# A minibinder along the exposed strands of a bacterial thermonuclease

The starting design was a 68-residue minibinder that lay against the strands and loops of its target, a bacterial thermonuclease family protein. All structures here were computed, so every effect on binding is a prediction and none is a measurement.

Target sequence: MRTILLLAVITLAACGAAEPQAELAHDLTGRARALDGDTVSIDFRFSGADAFERKQLCEIASGCYPCGKLAQDATARMLRSGEATIHLVGNSSYGRPVAVVDVNGSDLGEQLISQGWAVPATKYLSRDRDRAARYMSAYDEARTNKRGAHAGKWIDPEKWRRGERLACERN

Starting binder: MSDDELLFRFNIVVPDPDLGEVRIPVEQRLTGNGLRLPATAPADLSPAARDLLRAALEAVADRAIRRQ

The predicted pose of the binder on its target:
């Protein structure tokens, strides 16, 4: 049964070890276009965390303020603090990728909740109960300490996407 | 190439049914021809994992284009 040795081994092991640039990654490189400035942005949904929308306002005693932009700025600051890793978990219902994002071992979704710039959406963490528990704990702490949006009034980002607005947002 | 400006470096981890979690380094670069996201993935990445990676790269590229 020597003849089969020849077949199984020889050629195929060499090719599969190479990591050629995937055709997918090449295609995306070719579609890039010029941008102004040095923008750092990631348009992912955080798995189990729902950050205030970019145009969303929150309210404190002095009136409306751009909590959505503050959430975006906090995300950008954390992404710049180290090399990010984006753990894909699947697409959302609207084609936005869903991910857990960490920088230097810090979970960005958890950090946004802890700062008061996101709310838990733990129904999407049914297969990750430890993360769901951490997100709820971070939320409870942020509320108790009046962090970020918890210092005043806010609308749940899901309801805001459906058209709910604070009185101060209506003009 | 000295013509490129690195804007951002990150990793994408893609779940693959055969390979497990595949870590793919990505660089967001600004070039004379526009924004580029060079990335290299294993040739044997499953079709589903490849599609997920493509969607993720497009989400990064699309956002960067629209922020200006």
């Amino acid at each position: 049964m020597r003849t089969i040795l020849l077949l199984a081994v020889i050629t195929l092991a060499a090719c599969g070890a190479a990591e050629p640039q995937a055709e997918l990654a090449h295609d995306l490189t070719g579609r890039a276009r010029a941008l102004d400035g040095d923008t750092v942005s990631i348009d992912f949904r955080f798995s189990g965390a729902d950050a205030f929308e970019r145009k969303q306002l929150c309210e404190i005693a002095s009136g409306c303020y751009p909590c959505g932009k503050l959430a975006q700025d906090a995300t950008a600051r954390m992404l710049r603090s180290g090399e990010a890793t984006i753990h894909l978990v699947g697409n959302s219902s609207y084609g936005r990728p869903v991910a857990v994002v960490d920088v230097n071992g810090s979970d960005l979704g958890e950090q946004l909740i802890s700062q008061g710039w996101a709310v838990p959406a733990t129904k999407y963490l049914s297969r990750d109960r430890d993360r769901a528990a951490r997100y709820m704990s971070a939320y409870d702490e942020a509320r108790t300490n009046k962090r970020g949006a918890h210092a005043g009034k806010w609308i749940d980002p899901e309801k805001w996407r459906r058209g709910e607005r604070l009185a101060c947002e209506r003009n | 190439m000295s013509d490129d400006e690195l804007l951002f470096r990150f990793n994408i981890v893609v779940p693959d049914p055969d390979l497990g979690e595949v870590r793919i380094p990505v660089e967001q670069r600004l070039t004379g021809n526009g924004l580029r996201l060079p990335a290299t993935a294993p040739a044997d990445l499953s079709p589903a994992a490849r599609d997920l990676l493509r969607a993720a790269l497009e989400a990064v590229a699309d956002r960067a284009i629209r922020r200006q």

In the binder's first strand, Asn11 and Val13 paired with the backbone of target Ala84, Ile86 and Leu88, flanked by hydrophobic side chains. The binder's helix set Ala56 against target Phe44 and Leu88, and its fourth strand offered Arg63 for a salt bridge with target Asp43.

Each round mutated the parent, the best design so far. Residues belong to the binder unless marked as the target's.

## The third and fourth strands

Round 1 combined Arg9Ala, Leu35Phe and Leu37Val. Arg9 had grazed target Glu83, Leu35 had rested on the target's own Leu35, and Leu37 had brushed target Ala25. The set was predicted to weaken binding and was dropped. Phe35 lay on target Ala32, the smaller replacements touched little, and Arg63 lost its salt bridge, which may have contributed.

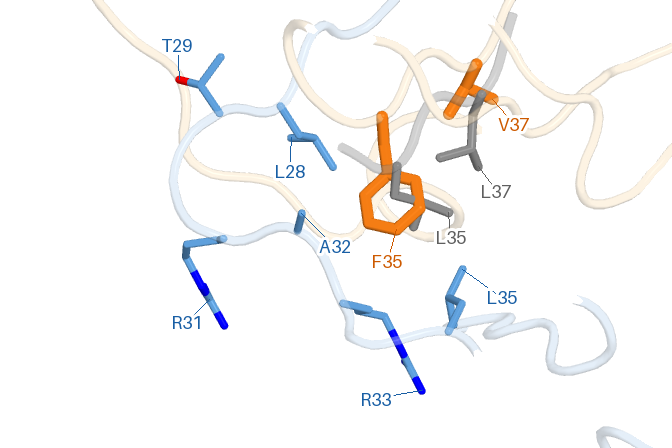
Leu35Phe and Leu37Val near target Leu28, Ala32 and Leu35, with old side chains gray, new ones orange and target residues blue. Each close-up shows one of several predicted models, with close polar atoms joined by dashes; a bond that most other predictions lack is treated as absent in the text.

Round 2 paired Ala41Pro, in a loop that skimmed target Pro20 and Ala22, with Ala61His, at a fourth-strand position without a steady partner. Predicted binding strengthened, and this became the parent. The binder shifted, placing Pro41 on target Ala25 and Leu28 and pairing the His61 backbone with target Ser41, while Arg54 gained a salt bridge to target Asp27. A stiffer loop or better strand pairing could explain the gain.

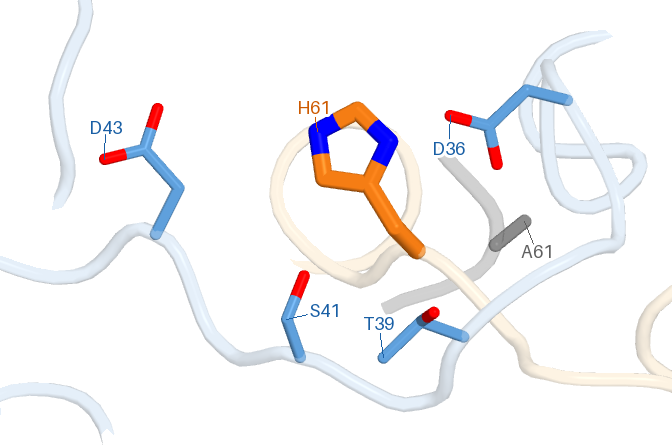
Ala61His beside target Thr39, Ser41 and Asp43, with the old binder overlaid on the new pose.

Round 3 tried Arg63Tyr, where arginine now made a backbone hydrogen bond with target Thr39. The mutation was predicted to weaken binding and was set aside. In a shifted pose, tyrosine only grazed target Ile42, and Ala59 lost its backbone bond to target Asp43. The rigid ring probably fitted this polar edge less well than flexible arginine.

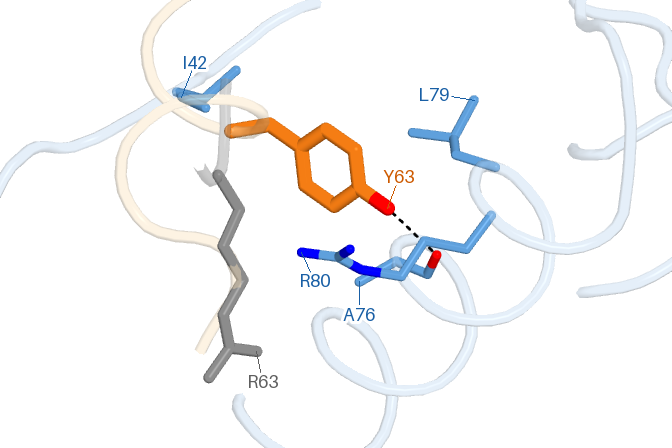
Arg63Tyr near target Ile42, Ala76 and Leu79, with the old binder overlaid on the new pose.

## The first strand and the helix

Round 4 made Ile12Met and Leu57Ile, whose original side chains sat on target Leu88 and Leu28, respectively. Modelled binding weakened, so the parent stayed. Met12 settled on target Ile86 as the binder moved, and Ile57 had no lasting contact. Isoleucine branches nearer the backbone and may have lacked leucine's reach, though either mutation could have been responsible.

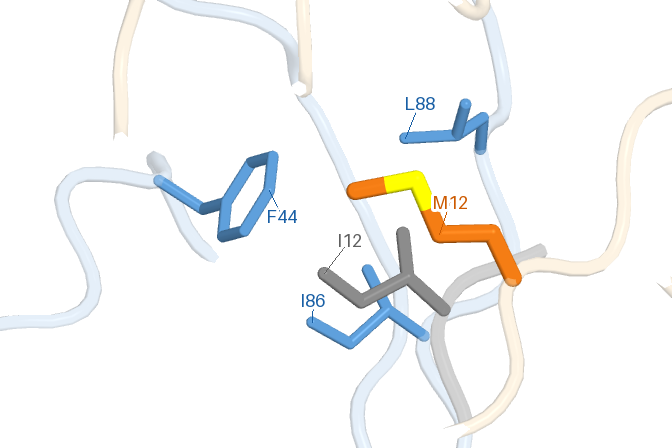
Ile12Met among target Phe44, Ile86 and Leu88.

Round 5 introduced Asn11Thr at a residue that lay against target Thr85 and paired with the backbone of target Ala84 and Ile86. Predicted binding was essentially unchanged, and Asn11 was retained. Threonine kept those contacts, although the pose shifted and Arg54 lost its salt bridge. The swap was probably tolerated because the hydrogen bonds at position 11 came from the main chain.

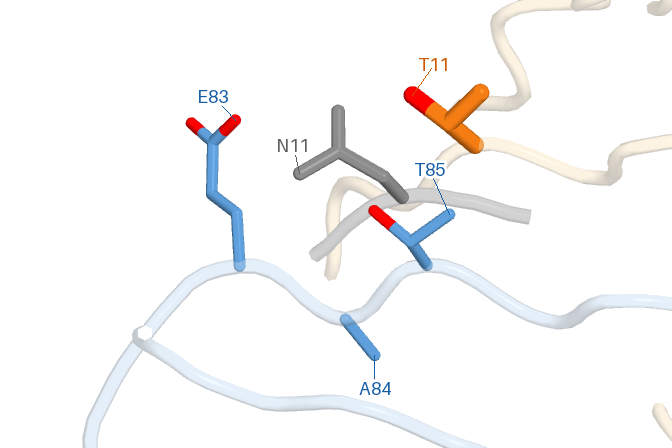
Asn11Thr beside target Glu83, Ala84 and Thr85.

Round 6 joined Leu35Phe to Ala56Glu. Leu35 had lightly touched target Thr29, Ala32 and Arg33, while Ala56 nestled against target Phe44 and Leu88. The pair was predicted to weaken binding greatly and was discarded. No reliable bound arrangement emerged. Pushing a charge into a hydrophobic patch was a plausible cause, but Ala56Glu was not tested alone.

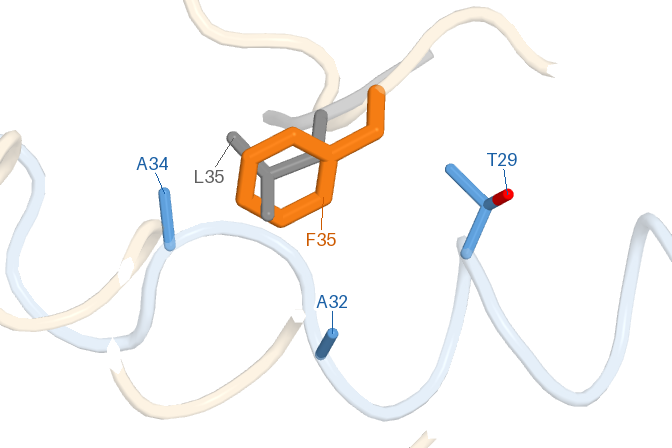
Leu35Phe near target Thr29, Ala32 and Ala34, with the variant overlaid on the parent's pose.

Round 7 combined Ile12Met with Ala64Val. Ile12 had leaned on target Leu88, and Ala64 had just reached target Asp38. Binding was predicted to weaken, and neither mutation was kept. Met12 spread across target Phe44, Ile86 and Leu88 in a shifted pose, while Val64 found no steady partner. Both Met12 variants had lost ground, hinting that strand-favoring isoleucine suited this position better.

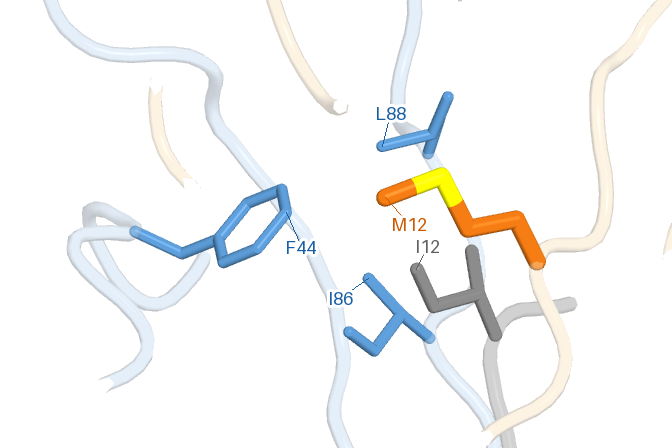
Ile12Met with target Phe44, Ile86 and Leu88.

Round 8 brought together Asn33Gln, Gly34Ser and Ala56Ile. The two loop residues had brushed target Arg33, and Ala56 had sat on target Phe44 and Leu88. Predicted binding fell sharply, leaving the parent in place. The variant could not be positioned with confidence. Alongside round 6, this suggested little room at position 56 even for a hydrophobic side chain, although losing glycine might also have strained the loop.

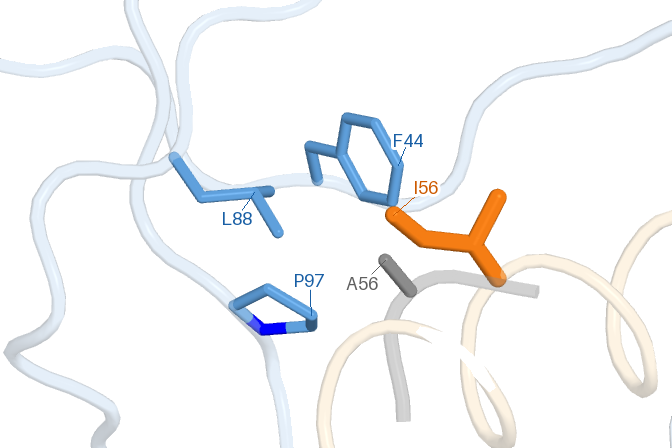
Ala56Ile against target Phe44, Leu88 and Pro97, with the variant overlaid on the parent's pose.

## The first and third strands

Round 9 tested Phe10His, Leu35Tyr and Leu57Phe. Phe10 had covered target Ala84 and Ile86, Leu35 had skimmed the region around target Ala32, and Leu57 had met target Leu28. The combination was predicted to weaken binding substantially and was rejected. His10 hydrogen-bonded to the backbone of target Ala84 but left target Ile86. Tyr35 and Phe57 both reached target Ile42, while Ala56 came off target Leu88. The added bulk may have levered the binder out of a better fit.

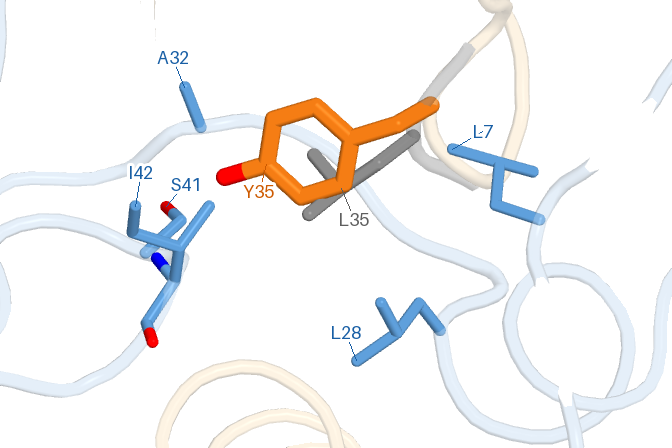
Leu35Tyr near target Ala32, Ser41 and Ile42, with the old binder overlaid on the new pose.

Round 10 made Leu37Asn in the third strand, where leucine had only glanced off target Leu28 and Thr29. This was predicted to strengthen binding, and the variant became the parent. In the adjusted pose, Asn37 paired backbone to backbone with target Gly30, as did Ala39 with target Leu28, and Phe8 reached target Leu79. Shedding a poorly used hydrophobic side chain apparently let the strands align, outweighing the loss of the Arg54 salt bridge.

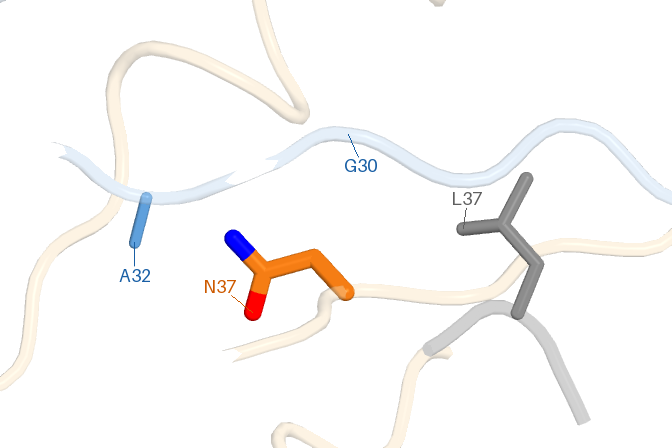
Leu37Asn beside target Gly30 and Ala32, with the old binder overlaid on the new pose.

Round 11 combined Phe8Arg, Val13Asp and His61Pro. Phe8 had rested on target Val40 and Leu79. Val13 had paired with the backbone of target Ile86 and Leu88, and His61 with that of target Ser41. A large predicted loss of binding ruled the set out. No dependable pose was found, and any of the three could have been at fault: arginine brought charge to a hydrophobic contact, aspartate favors strands poorly, and proline lacks a backbone amide hydrogen.

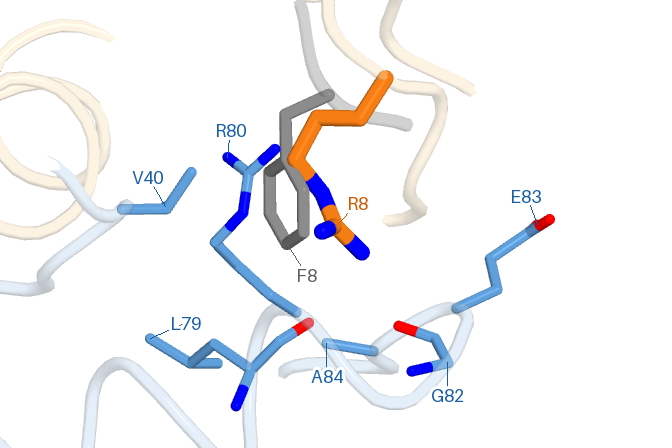
Phe8Arg near target Val40, Leu79 and Ala84, with the variant overlaid on the parent's pose.

Round 12 tried Val14Ala at a residue lying against target Leu88. That one mutation was predicted to weaken binding severely, so valine stayed. The complex had no convincing arrangement. Valine likely supplied both hydrophobic cover and a preference for the extended backbone needed in the first strand.

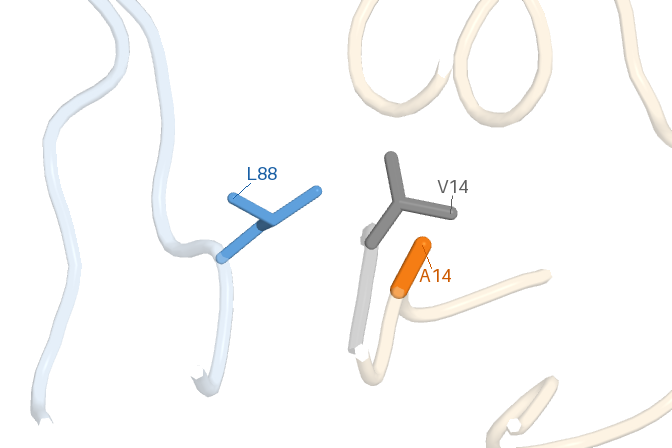
Val14Ala beside target Leu88.

## The loops and their neighbors

Round 13 made Arg23Tyr, Ala64Ser and Arg66Leu. Arg23 had hydrogen-bonded to target Thr85, Ala64 had touched target Asp38, and Arg66 had no regular partner. Predicted binding stayed about level, and the parent was kept. Tyr23 lost the hydrogen bond and Leu66 remained unengaged, but Ser64 met target Leu35 and paired with the backbone of target Thr39. Gains and losses may have cancelled.

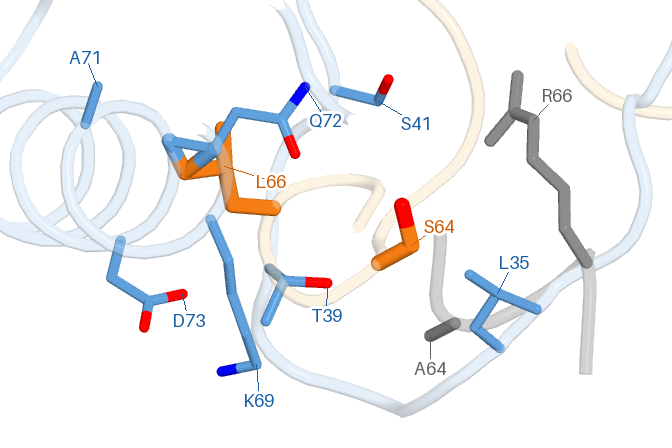
Ala64Ser and Arg66Leu near target Leu35, Thr39 and Gln72, with the old binder overlaid on the new pose.

Round 14 coupled Pro41Leu with Arg63Tyr. Pro41 had sat on target Leu28, while Arg63 had followed the target's Asp36 to Asp38 turn, bonding to the backbone of target Asp36 and Thr39. Modelled binding weakened markedly, and both were dropped. The binder moved, leaving Leu41 on target Leu24 and Tyr63 scarcely touching target Asp43, and Ala39 lost its strand pairing. As in round 3, tyrosine seemed unable to hold the fourth strand in place.

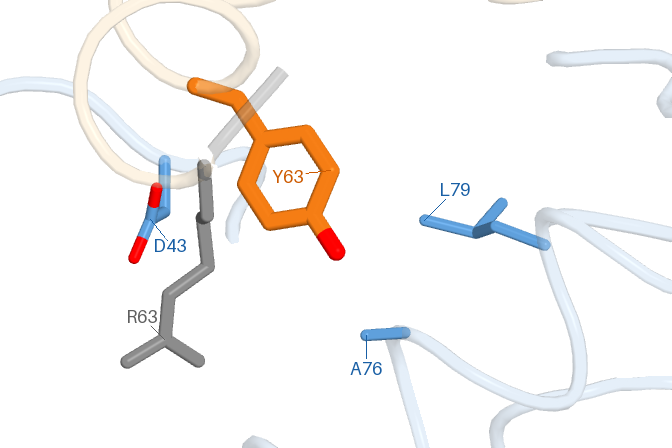
Arg63Tyr near target Asp43, Ala76 and Leu79, with the old binder overlaid on the new pose.

## The helix and the strand edges

Round 15 introduced Arg54Ser in the helix, where arginine now made only slight contact with target Leu28. It was predicted to weaken binding greatly and was not kept. Ser54 brushed target Leu24 and His26 in a shifted pose, and the third strand lost contacts at Leu35, Arg36 and Ala39. Arginine's own contacts did not explain so large an effect.

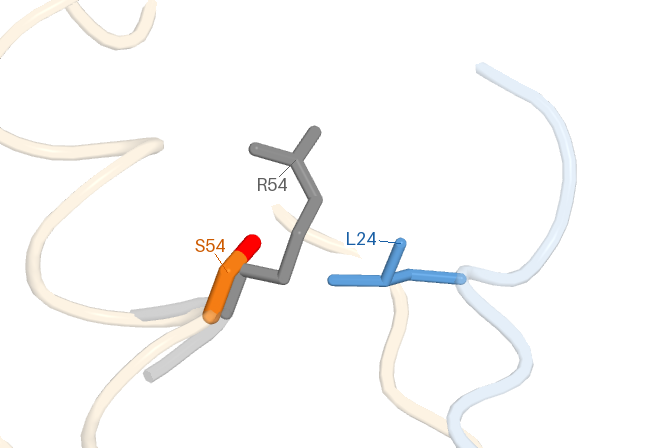
Arg54Ser near target Leu24, with the old binder overlaid on the new pose.

Round 16 combined Phe8Tyr, Arg36Gln and Asp62Arg. Phe8 had lain on target Val40 and Leu79, Arg36 had met target Thr29, and Asp62 had grazed target Thr39 and Val40. Together they were predicted to strengthen binding, and all were carried forward. Tyr8 kept the ring's contacts and added hydrogen bonds to the backbone of target Leu79, Gly82 and Ala84, while Gln36 stayed on target Thr29. Arg62 lay across target Ala34, Gly37, Thr39 and Val40 and bonded to the backbone of target Arg33 and Asp38. Leu35 also paired with target Ala32. Satisfying exposed backbone groups probably helped, though no single mutation could be credited.

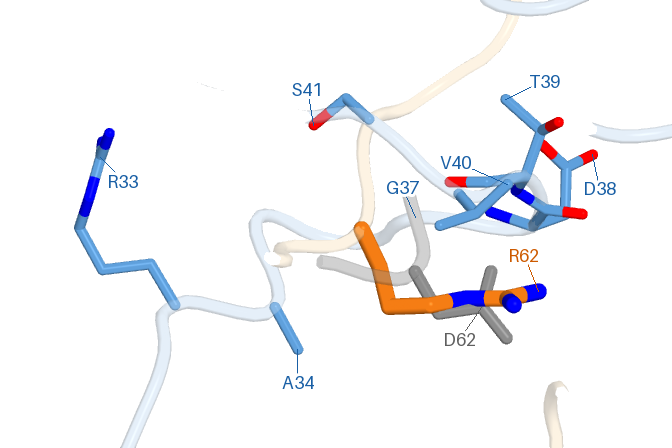
Asp62Arg among target Arg33, Ala34, Asp38, Thr39 and Val40.

Round 17 tested Thr40Ser at a loop residue that lightly touched target His26 and Asp27. It made no appreciable difference to predicted binding, so threonine remained. Ser40 hydrogen-bonded to target Asp27 while Arg50 lost its bond to that residue's backbone, perhaps an even trade.

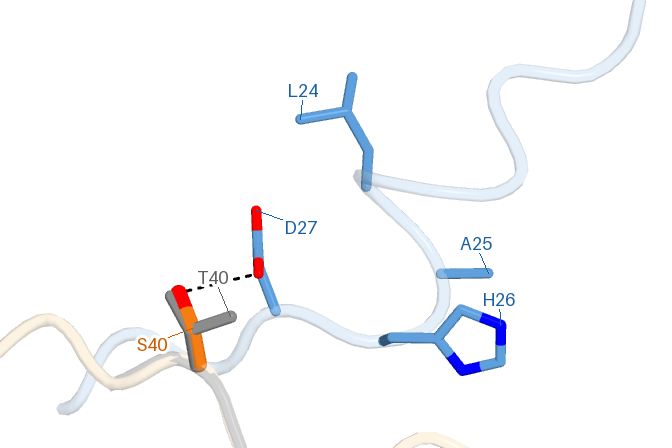
Thr40Ser beside target Ala25, His26 and Asp27.

Round 18 paired Pro15Tyr with Leu53Ile. Pro15 had pressed against target Leu88, and Leu53 against target Leu28. Binding was predicted to be far weaker, and the parent stood. No trustworthy pose emerged. Tyrosine may have crowded the end of the first strand, or isoleucine may have disturbed the helix's fit.

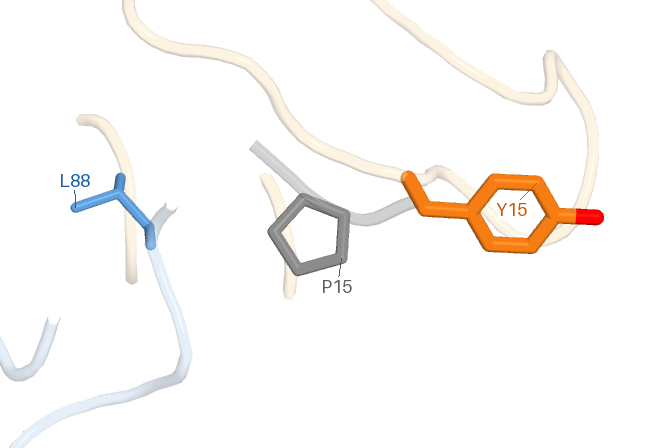
Pro15Tyr beside target Leu88, with the variant overlaid on the parent's pose.

## The whole interface

The best design came from round 16 and carried Phe8Tyr, Arg36Gln, Leu37Asn, Ala41Pro, Ala61His and Asp62Arg. It was predicted to bind far more strongly than the starting design, and its interface was modelled with confidence.

Final binder: MSDDELLYRFNIVVPDPDLGEVRIPVEQRLTGNGLQNPATPPADLSPAARDLLRAALEAVHRRAIRRQ

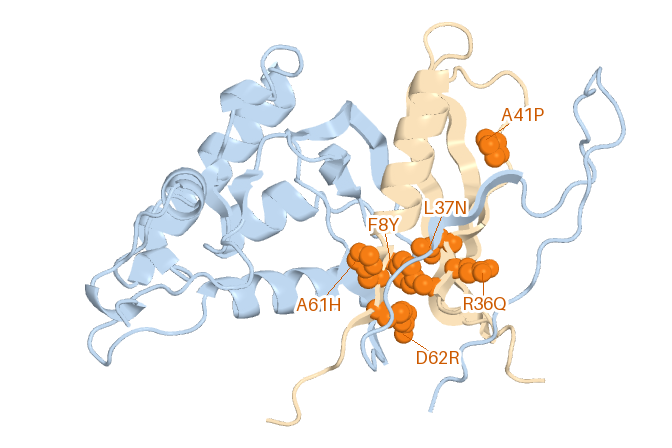
The whole final complex, with the target pale blue, the binder pale orange and side chains that differ from the start as orange spheres.

The predictions favor a binder that pairs with this target's backbone along three stretches: positions 11 and 13 with target Ala84 to Leu88, positions 35, 37 and 39 with target Leu28 to Ala32, and positions 59, 61 and 63 with target Asp38 to Asp43. Asparagine or threonine serves at 11, asparagine beats leucine at 37, and arginine beats tyrosine at 63.

Around target Phe44, Ile86 and Leu88, they favor a snug hydrophobic surface of Phe10, Ile12, Val14, Pro15 and a small Ala56, with Leu53 and Leu57 on target Leu28 and Arg54 retained beside them. Tyr8 and Arg62, which combine packing with hydrogen bonds, are favored as a set with Gln36, as is Pro41 with His61.

The predictions argue directly against trimming Val14 or Arg54. Less certainly, because these mutations came in groups, they also argue against bulk at 15, 35 or 56, methionine at 12, charge at 8, 13 or 56, and proline at 61.